The target is the bacterial UPF0303 protein F2534_15315.

Target sequence: MSEQHDIDRDLARIDEQLRRLRFDSFDEQAAWELGCDLRQRALDRHAAVTVEVRLNGATVFLHAMTGTSPANADWARRKRNVVELLHQPSYAVGLHAHRDGRSILDVMALPHRDHASHGGSFPIQVHGVGCVGAVTVSGLPQRVDHSLVVEALAARLGIPLGEVALD

Starting minibinder sequence: DYAFIAKRFLDQAETYKRRIREGEDPADAQRKLEEVQGHMAFLVGLYNNDPDVGELSARDRRDHKRYVRQFADAVNS

The predicted pose of the binder on its target:
């Protein structure tokens, strides 16, 4: 069983996540609610993370839970920069790089100091508009960071998690 | 993967052109369209000067060229 096969499965599930996880509208109040939901989900898992929500180029939610460090906020920033450029989850960008054997950051000459293709940031999509921002978690293993964000988005959109989750 | 990245910029440009056409915050959409044009131009320059481009699959090279052409068509429509 090849690592390439597992990557293709995750990418196919992420395509479903991108298709389904779309809001009718998204504003600063929705960002507050999403951020608080993510914080609570981390608390329920006994995990400490930094949560960031970006809307139209501005940070509209930022919470560093007790036990995190400035590095978590810096990772969140670097992950969201990738999402804001490519309108793709940072996990998916990293999977494409791994599958292809060449980093998308290197292809685009993006400074690694300011960009990260690790899981944990997901585009905030609005029907009819496209990507308006990014929601980011930093503090857990990258696939878990990604999955926590998807879990919160699915719940807020009333989508059964099993229909969009990674396998 | 040049084709994957080009497709991302093509989809963005098509979205921004639709927003401009439909009057959905068209000043914002125009500003974003100009930004993504810069990103695509940069990617095209990288592709054209990449010494390792011959290691890409034939499909990747064809898809890159096709997406770049479609991008130009969308922007100029």
């Amino acid at each position: 069983m090849s690592e390439q096969h597992d990557i293709d499965r995750d990418l196919a599930r992420i395509d479903e996540q991108l298709r389904r996880l779309r809001f009718d509208s998204f504003d600063e109040q929705a960002a507050w609610e999403l951020g608080c939901d993510l914080r609570q989900r981390a608390l329920d898992r006994h995990a400490a993370v930094t949560v960031e929500v970006r809307l139209n180029g501005a940070t509209v939610f930022l919470h560093a839970m007790t036990g995190t460090s400035p590095a978590n906020a810096d990772w969140a920033r670097r992950k969201r920069n990738v999402v804001e450029l490519l309108h793709q989850p940072s996990y998916a960008v990293g999977l494409h790089a791994h599958r292809d054997g060449r980093s998308i950051l290197d292809v685009m000459a993006l400074p690694h100091r300011d960009h990260a293709s690790h899981g944990g940031s997901f585009p905030i999509q609005v029907h009819g508009v496209g990507c308006v921002g990014a929601v980011t978690v930093s503090g857990l293993p990258q696939r878990v960071d990604h999955s926590l964000v998807v879990e919160a988005l699915a719940a807020r959109l009333g989508i059964p998690l099993g229909e969009v989750a990674l396998d | 993967d040049y084709a994957f990245i080009a497709k991302r910029f093509l989809d963005q440009a098509e979205t921004y052109k639709r927003r401009i056409r439909e009057g959905e915050d068209p000043a914002d959409a125009q500003r974003k369209l100009e930004e993504v044009q810069g990103h695509m131009a940069f990617l095209v320059g990288l592709y054209n000067n990449d010494p390792d481009v011959g290691e890409l699959s034939a499909r990747d090279r064809r898809d890159h060229k096709r997406y770049v052409r479609q991008f130009a068509d969308a922007v100029n429509s």

All structures and binding outcomes described here are computed predictions, and none has been measured in an experiment.

## Variant 1: H64F

Following H64F, in the binder's third helix, predicted binding to the target is reduced. Neither the starting design nor this variant has a reliable placement on the target, so contacts cannot explain the loss. The starting design remains the template, the best design so far and the basis for the next change.

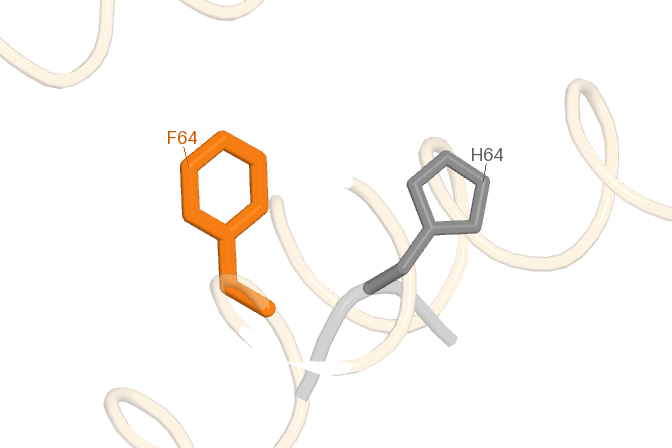
The H64F change, with the old side chain in gray and the new one in orange; target residues, blue in close-ups, are too distant to appear here. Each close-up shows one of several predicted models, with close polar atoms joined by dashes; the text goes by what most predictions agree on, which may be fewer bonds.

## Variant 2: Y2Q

Swapped into the template, the Y2Q change impairs predicted binding. It replaces an aromatic ring at the start of the binder's first helix with a flexible amide. The binding arrangement is uncertain with either residue, so the cause stays open. Y2 is kept.

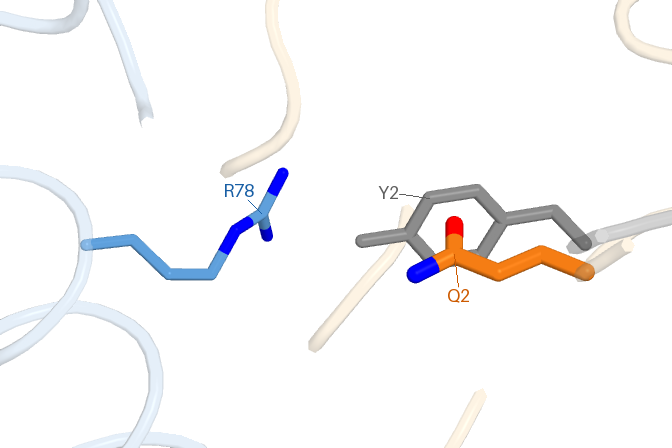
The Y2Q change and target R78, with the old binder superimposed on the new pose.

## Variant 3: F42Y

With F42Y introduced, the binder's computed affinity holds about steady. The tyrosine, in the second helix, rests against target M108 and hydrogen bonds to its backbone. The template's placement is too uncertain for a comparison of contacts, but this bond brings no clear overall gain, and F42 stays.

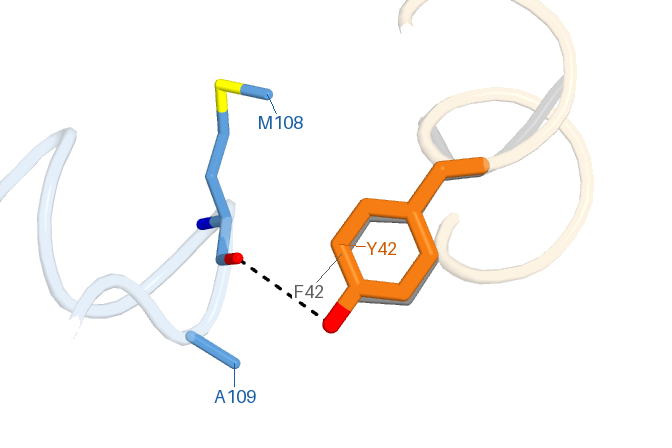
The F42Y change beside target M108 and A109.

## Variant 4: D1M

The modelled complex with the binder bearing D1M is likely far tighter than with the template. The binder, poorly placed with aspartate at its N-terminus, now takes a defined position. M1 lies against target A97, D100, I104 and V107, and its backbone hydrogen bonds to D100.

A flexible, nonpolar side chain plausibly suits this largely hydrophobic patch, whereas aspartate would be costly to bury and could be repelled by target D100. D1M is carried forward in the new template.

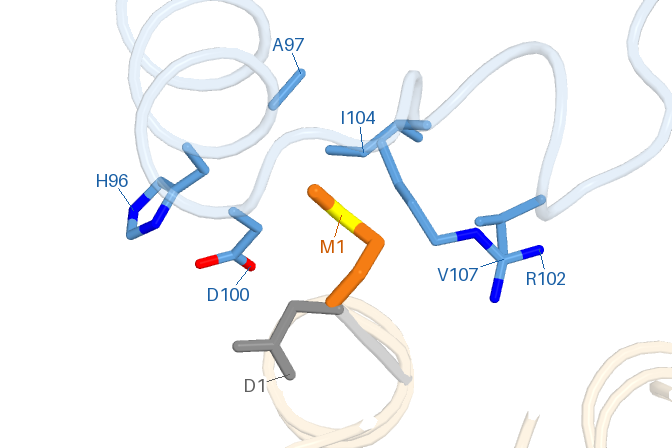
The D1M change among target H96, A97, D100, R102, I104 and V107.

## Variant 5: Q12L

Following Q12L, predicted binding is greatly reduced. In the template, Q12 of the first helix hydrogen bonds to the backbone of target L85 and leans on target H87. With leucine, the binder has no dependable placement. Leucine is similar in size but its side chain cannot hydrogen bond, which suggests that the polar contact matters. Q12 is retained.

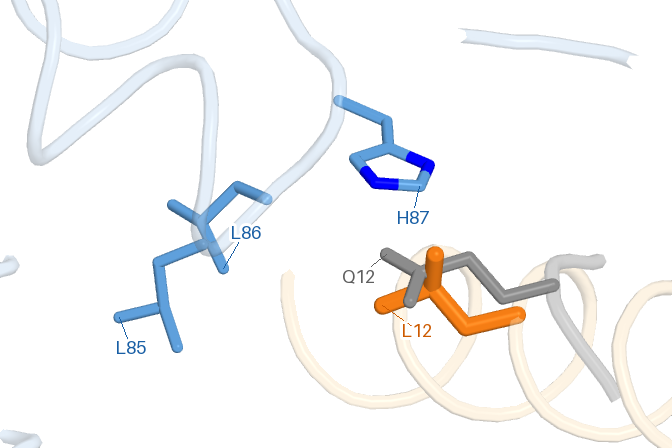
The Q12L change next to target L85, L86 and H87.

## Variant 6: F9M

Placed in the template, F9M weakens modelled binding. F9, in the binder's first helix, fits against a hydrophobic cluster of target L85, L86 and M108. Methionine only grazes the leucines and loses M108. Nonpolar character alone seems insufficient, and the broad, rigid ring probably fills the space better. F9 stays.

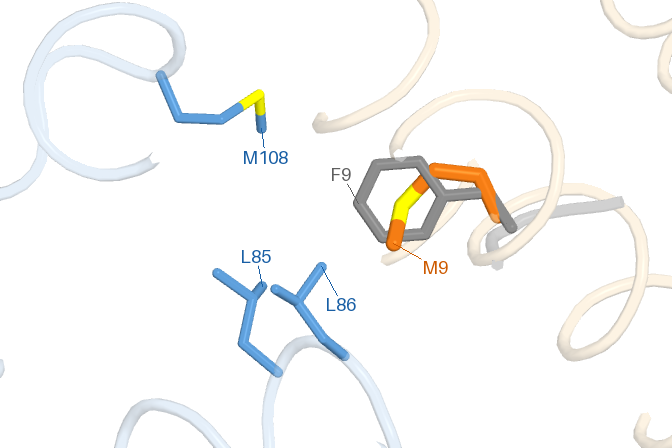
The F9M change with target L85, L86 and M108.

## Variant 7: F4N

With F4N introduced, expected affinity falls sharply. F4, in the first helix, contacts target Q88, H96 and I104, while the asparagine variant cannot be placed with confidence. A small polar amide presumably cannot replace the surface that the ring buries. The template keeps F4.

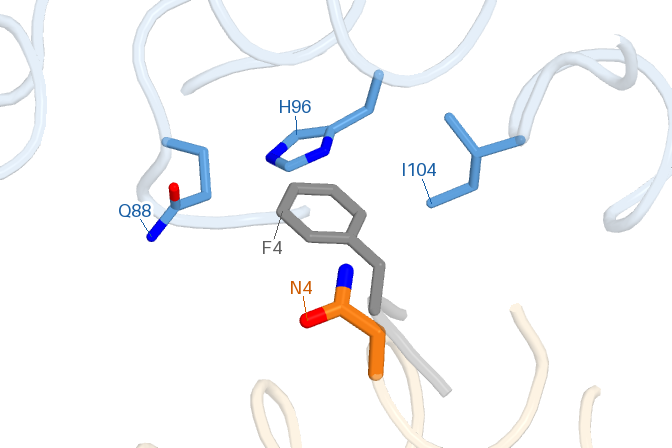
The F4N change near target Q88, H96 and I104.

## Variant 8: F9S

The complex with the binder bearing F9S is predicted to be far looser than with the template. The ring that meets target L85, L86 and M108 is gone, and the binder no longer settles into a clear position. Serine is probably too small and polar to cover this cluster. The change is dropped.

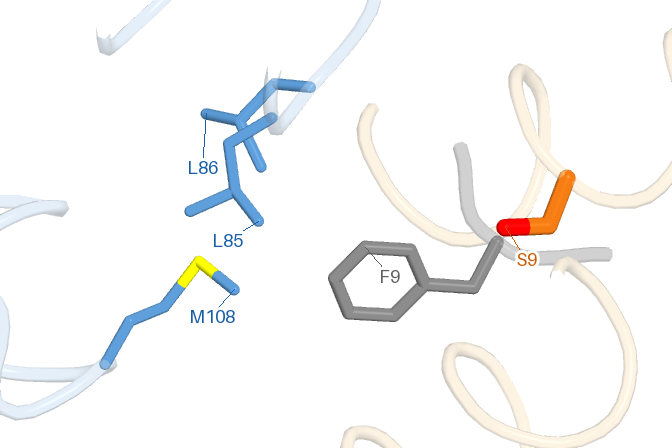
The F9S change beside target L85, L86 and M108.

## Variant 9: Q12F

Following Q12F, computed binding is much weaker. Phenylalanine touches target L86 and H87 but gives up glutamine's hydrogen bond to the backbone of L85. Elsewhere, binder M1, R8 and F9 lose their packing against target D100, L86 and L85, respectively.

As with leucine, nonpolar contact appears to be a poor substitute for the hydrogen bond, and the ring may also shift the first helix. Q12 remains.

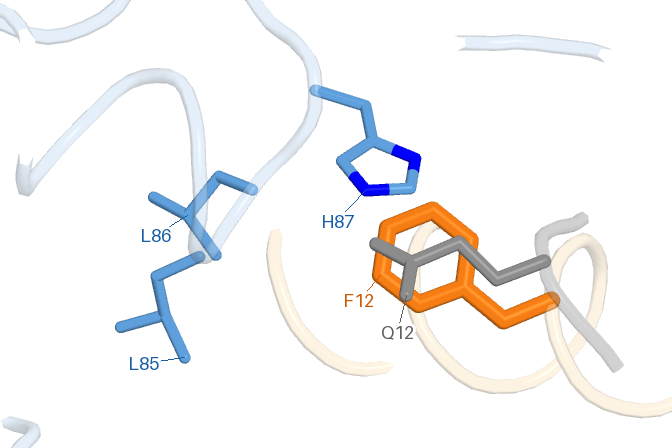
The Q12F change with target L85, L86 and H87.

## Variant 10: R8A

Swapped into the template, R8A boosts predicted binding. Arginine at this first-helix position lies against target L86 and Q88, and alanine keeps only L86. However, binder F4 gains contact with target V93, and binder Q12 adds a hydrogen bond to the backbone of target L86.

A small residue that favors helices may let its neighbors seat more closely. R8A joins D1M in the template.

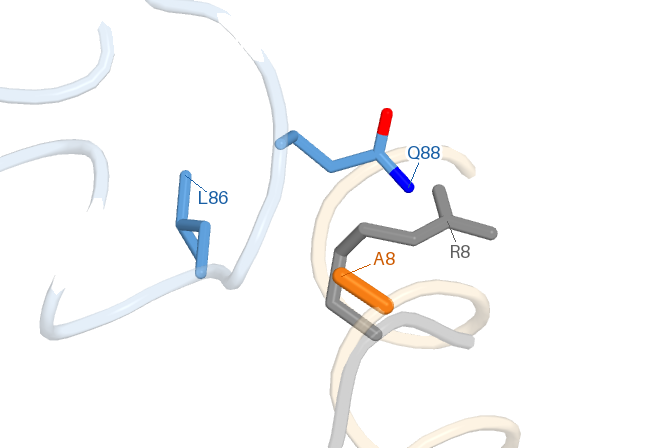
The R8A change next to target L86 and Q88.

## Variant 11: I5Y

With I5Y introduced, modelled affinity drops steeply. I5, in the first helix, sits against target I104 and M108. Tyrosine keeps I104 but trades M108 for L86. Binder A8 loses target L86, and binder M1 leaves target A97 while gaining R102.

The larger, hydroxyl-bearing ring probably disturbs a close aliphatic fit. Binder D60 is no longer near the like-charged target D100, but any relief is evidently too small to compensate. I5 is kept.

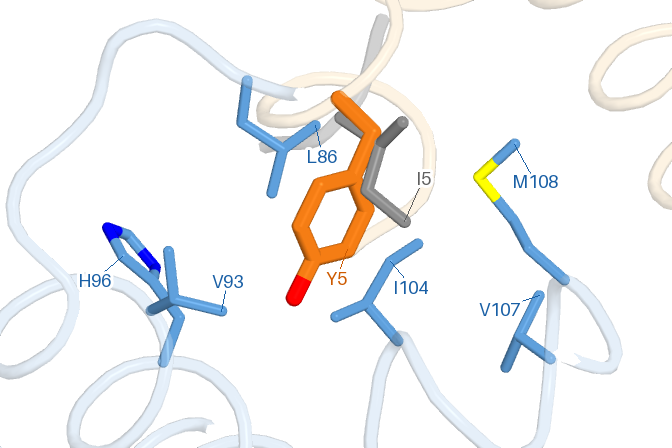
The I5Y change among target L86, V93, H96, I104, V107 and M108.

## Variant 12: L46A

The computed complex with the binder bearing L46A is likely tighter than with the template. Leucine, in the second helix, presses on target M108, whereas alanine only brushes target V107. Binder M1 loses V107, but new contacts gather around target R102: binder M1 and L56 pack against it, and the backbone of binder D52 hydrogen bonds to it.

The benefit seems indirect, with less bulk perhaps allowing the loop after the second helix to reach the target. The template now carries D1M, R8A and L46A.

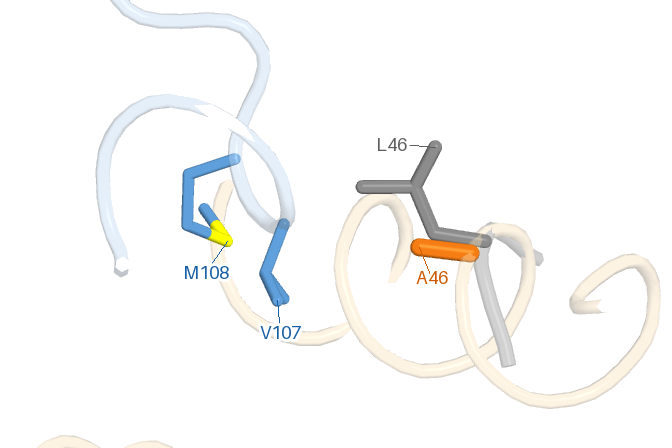
The L46A change beside target V107 and M108.

## Variant 13: H39F

Following H39F, predicted binding is essentially unaltered. Both residues contact target L85 from the binder's second helix. Either flat ring appears to serve, with no evident need for histidine's polar atoms. The template retains H39.

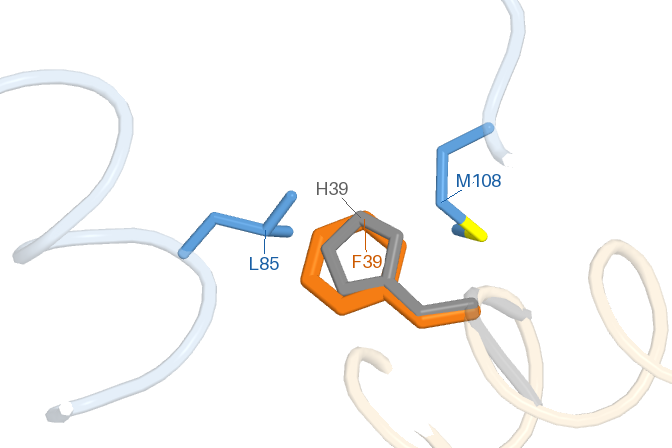
The H39F change near target L85 and M108.

## Variant 14: F9D

Placed in the template, F9D impairs expected binding. Aspartate makes no lasting target contact where phenylalanine engages L85, L86 and M108. The binder's N-terminal end also rearranges: M1 exchanges target H96 and A97 for D100 and V107, F4 gains target A92, and I5 loses target V107.

Lost hydrophobic packing is again the likely cause. The penalty is milder than for serine, but the templates differ, so this does not show that aspartate suits the site better. F9 stays.

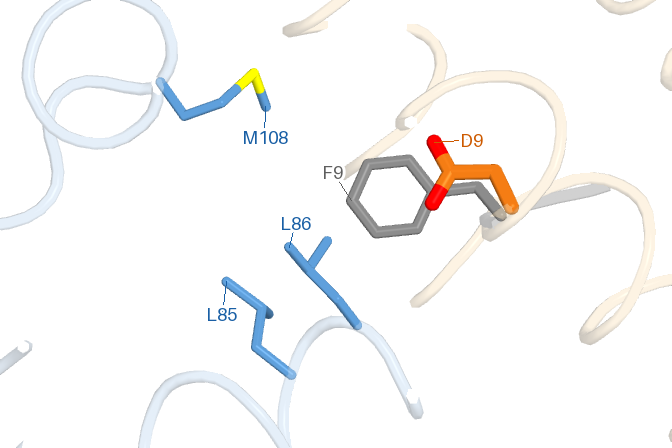
The F9D change with target L85, L86 and M108.

## Variant 15: M1K

With M1K introduced, predicted affinity falls by a wide margin. Lysine keeps the hydrogen bond from its backbone to target D100 and still touches target R102. It gives up methionine's packing with target H96, A97 and I104, lying against D100 and V107 instead. Binder D52 and L56 both lose their hold on R102.

Lysine's positive charge sits close to that arginine, so repulsion probably compounds the lost packing. A new contact between binder F4 and target I104, and the separation of binder D60 from target D100, do not offset this. M1 is retained.

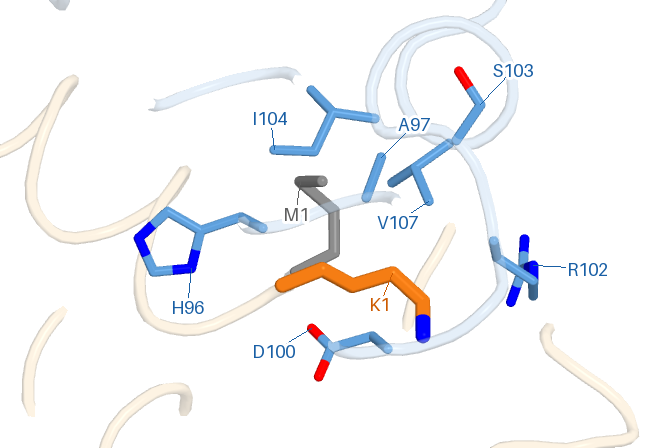
The M1K change among target H96, A97, D100, R102, I104 and V107.

## Variant 16: Q12H

The modelled complex with the binder bearing Q12H is likely about as tight as with the template. Histidine loses the hydrogen bond to the backbone of target L85, keeps the one to L86 and adds one to H87, while resting against L86 and H87. Binder A8 loses its contact with target L86.

Set beside leucine and phenylalanine, this result suggests that position 12 tolerates a ring provided it can hydrogen bond. With no clear gain, Q12 stays.

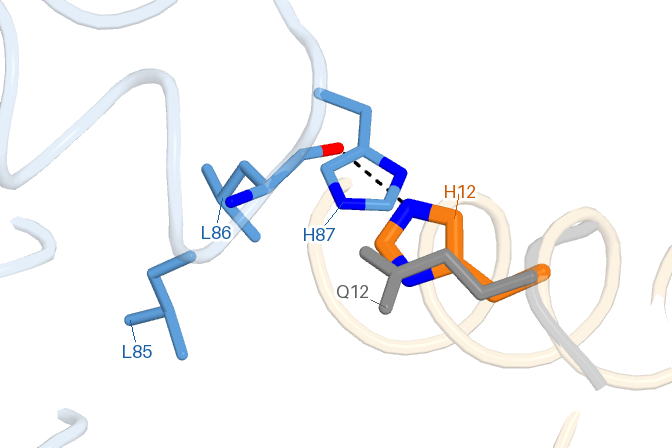
The Q12H change next to target L85, L86 and H87.

## The best design

The best design is variant 12, which combines D1M, R8A and L46A. It is predicted to bind far better than the starting design, and its interface is modelled with confidence.

Final sequence: MYAFIAKAFLDQAETYKRRIREGEDPADAQRKLEEVQGHMAFLVGAYNNDPDVGELSARDRRDHKRYVRQFADAVNS

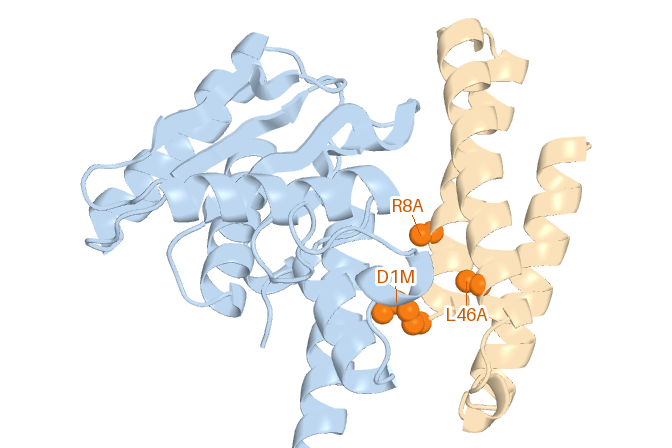
The whole final complex, with the target in pale blue, the binder in pale orange and the changed side chains M1, A8 and A46 as orange spheres.

## What the target wants from a binder

The predictions favor a mostly hydrophobic interface carried by the binder's N-terminus and first helix. Position 1 does best with an uncharged, flexible methionine against target H96, A97, R102 and I104. Phenylalanine is favored at position 4, against target Q88, V93 and H96, and at position 9, against target L85, L86 and M108. Between them, the aliphatic I5 fits target I104, V107 and M108. Position 12 is the polar exception, where glutamine or histidine can hydrogen bond to the target backbone around L86.

Alanine is favored over the longer original residues at binder positions 8 and 46, apparently because it lets other contacts form, including those between the binder's loop and target R102. That arginine also forms a salt bridge with binder D50, whose contribution no variant tests. Binder positions 39 and 42 tolerate the ring substitutions tried. Y2 and H64 fare better than their replacements, though contacts do not show why.

The predictions argue against either charge at binder position 1, a small polar residue at 4, a bulky tyrosine at 5, a smaller or more flexible side chain at 9, and a side chain unable to hydrogen bond at 12.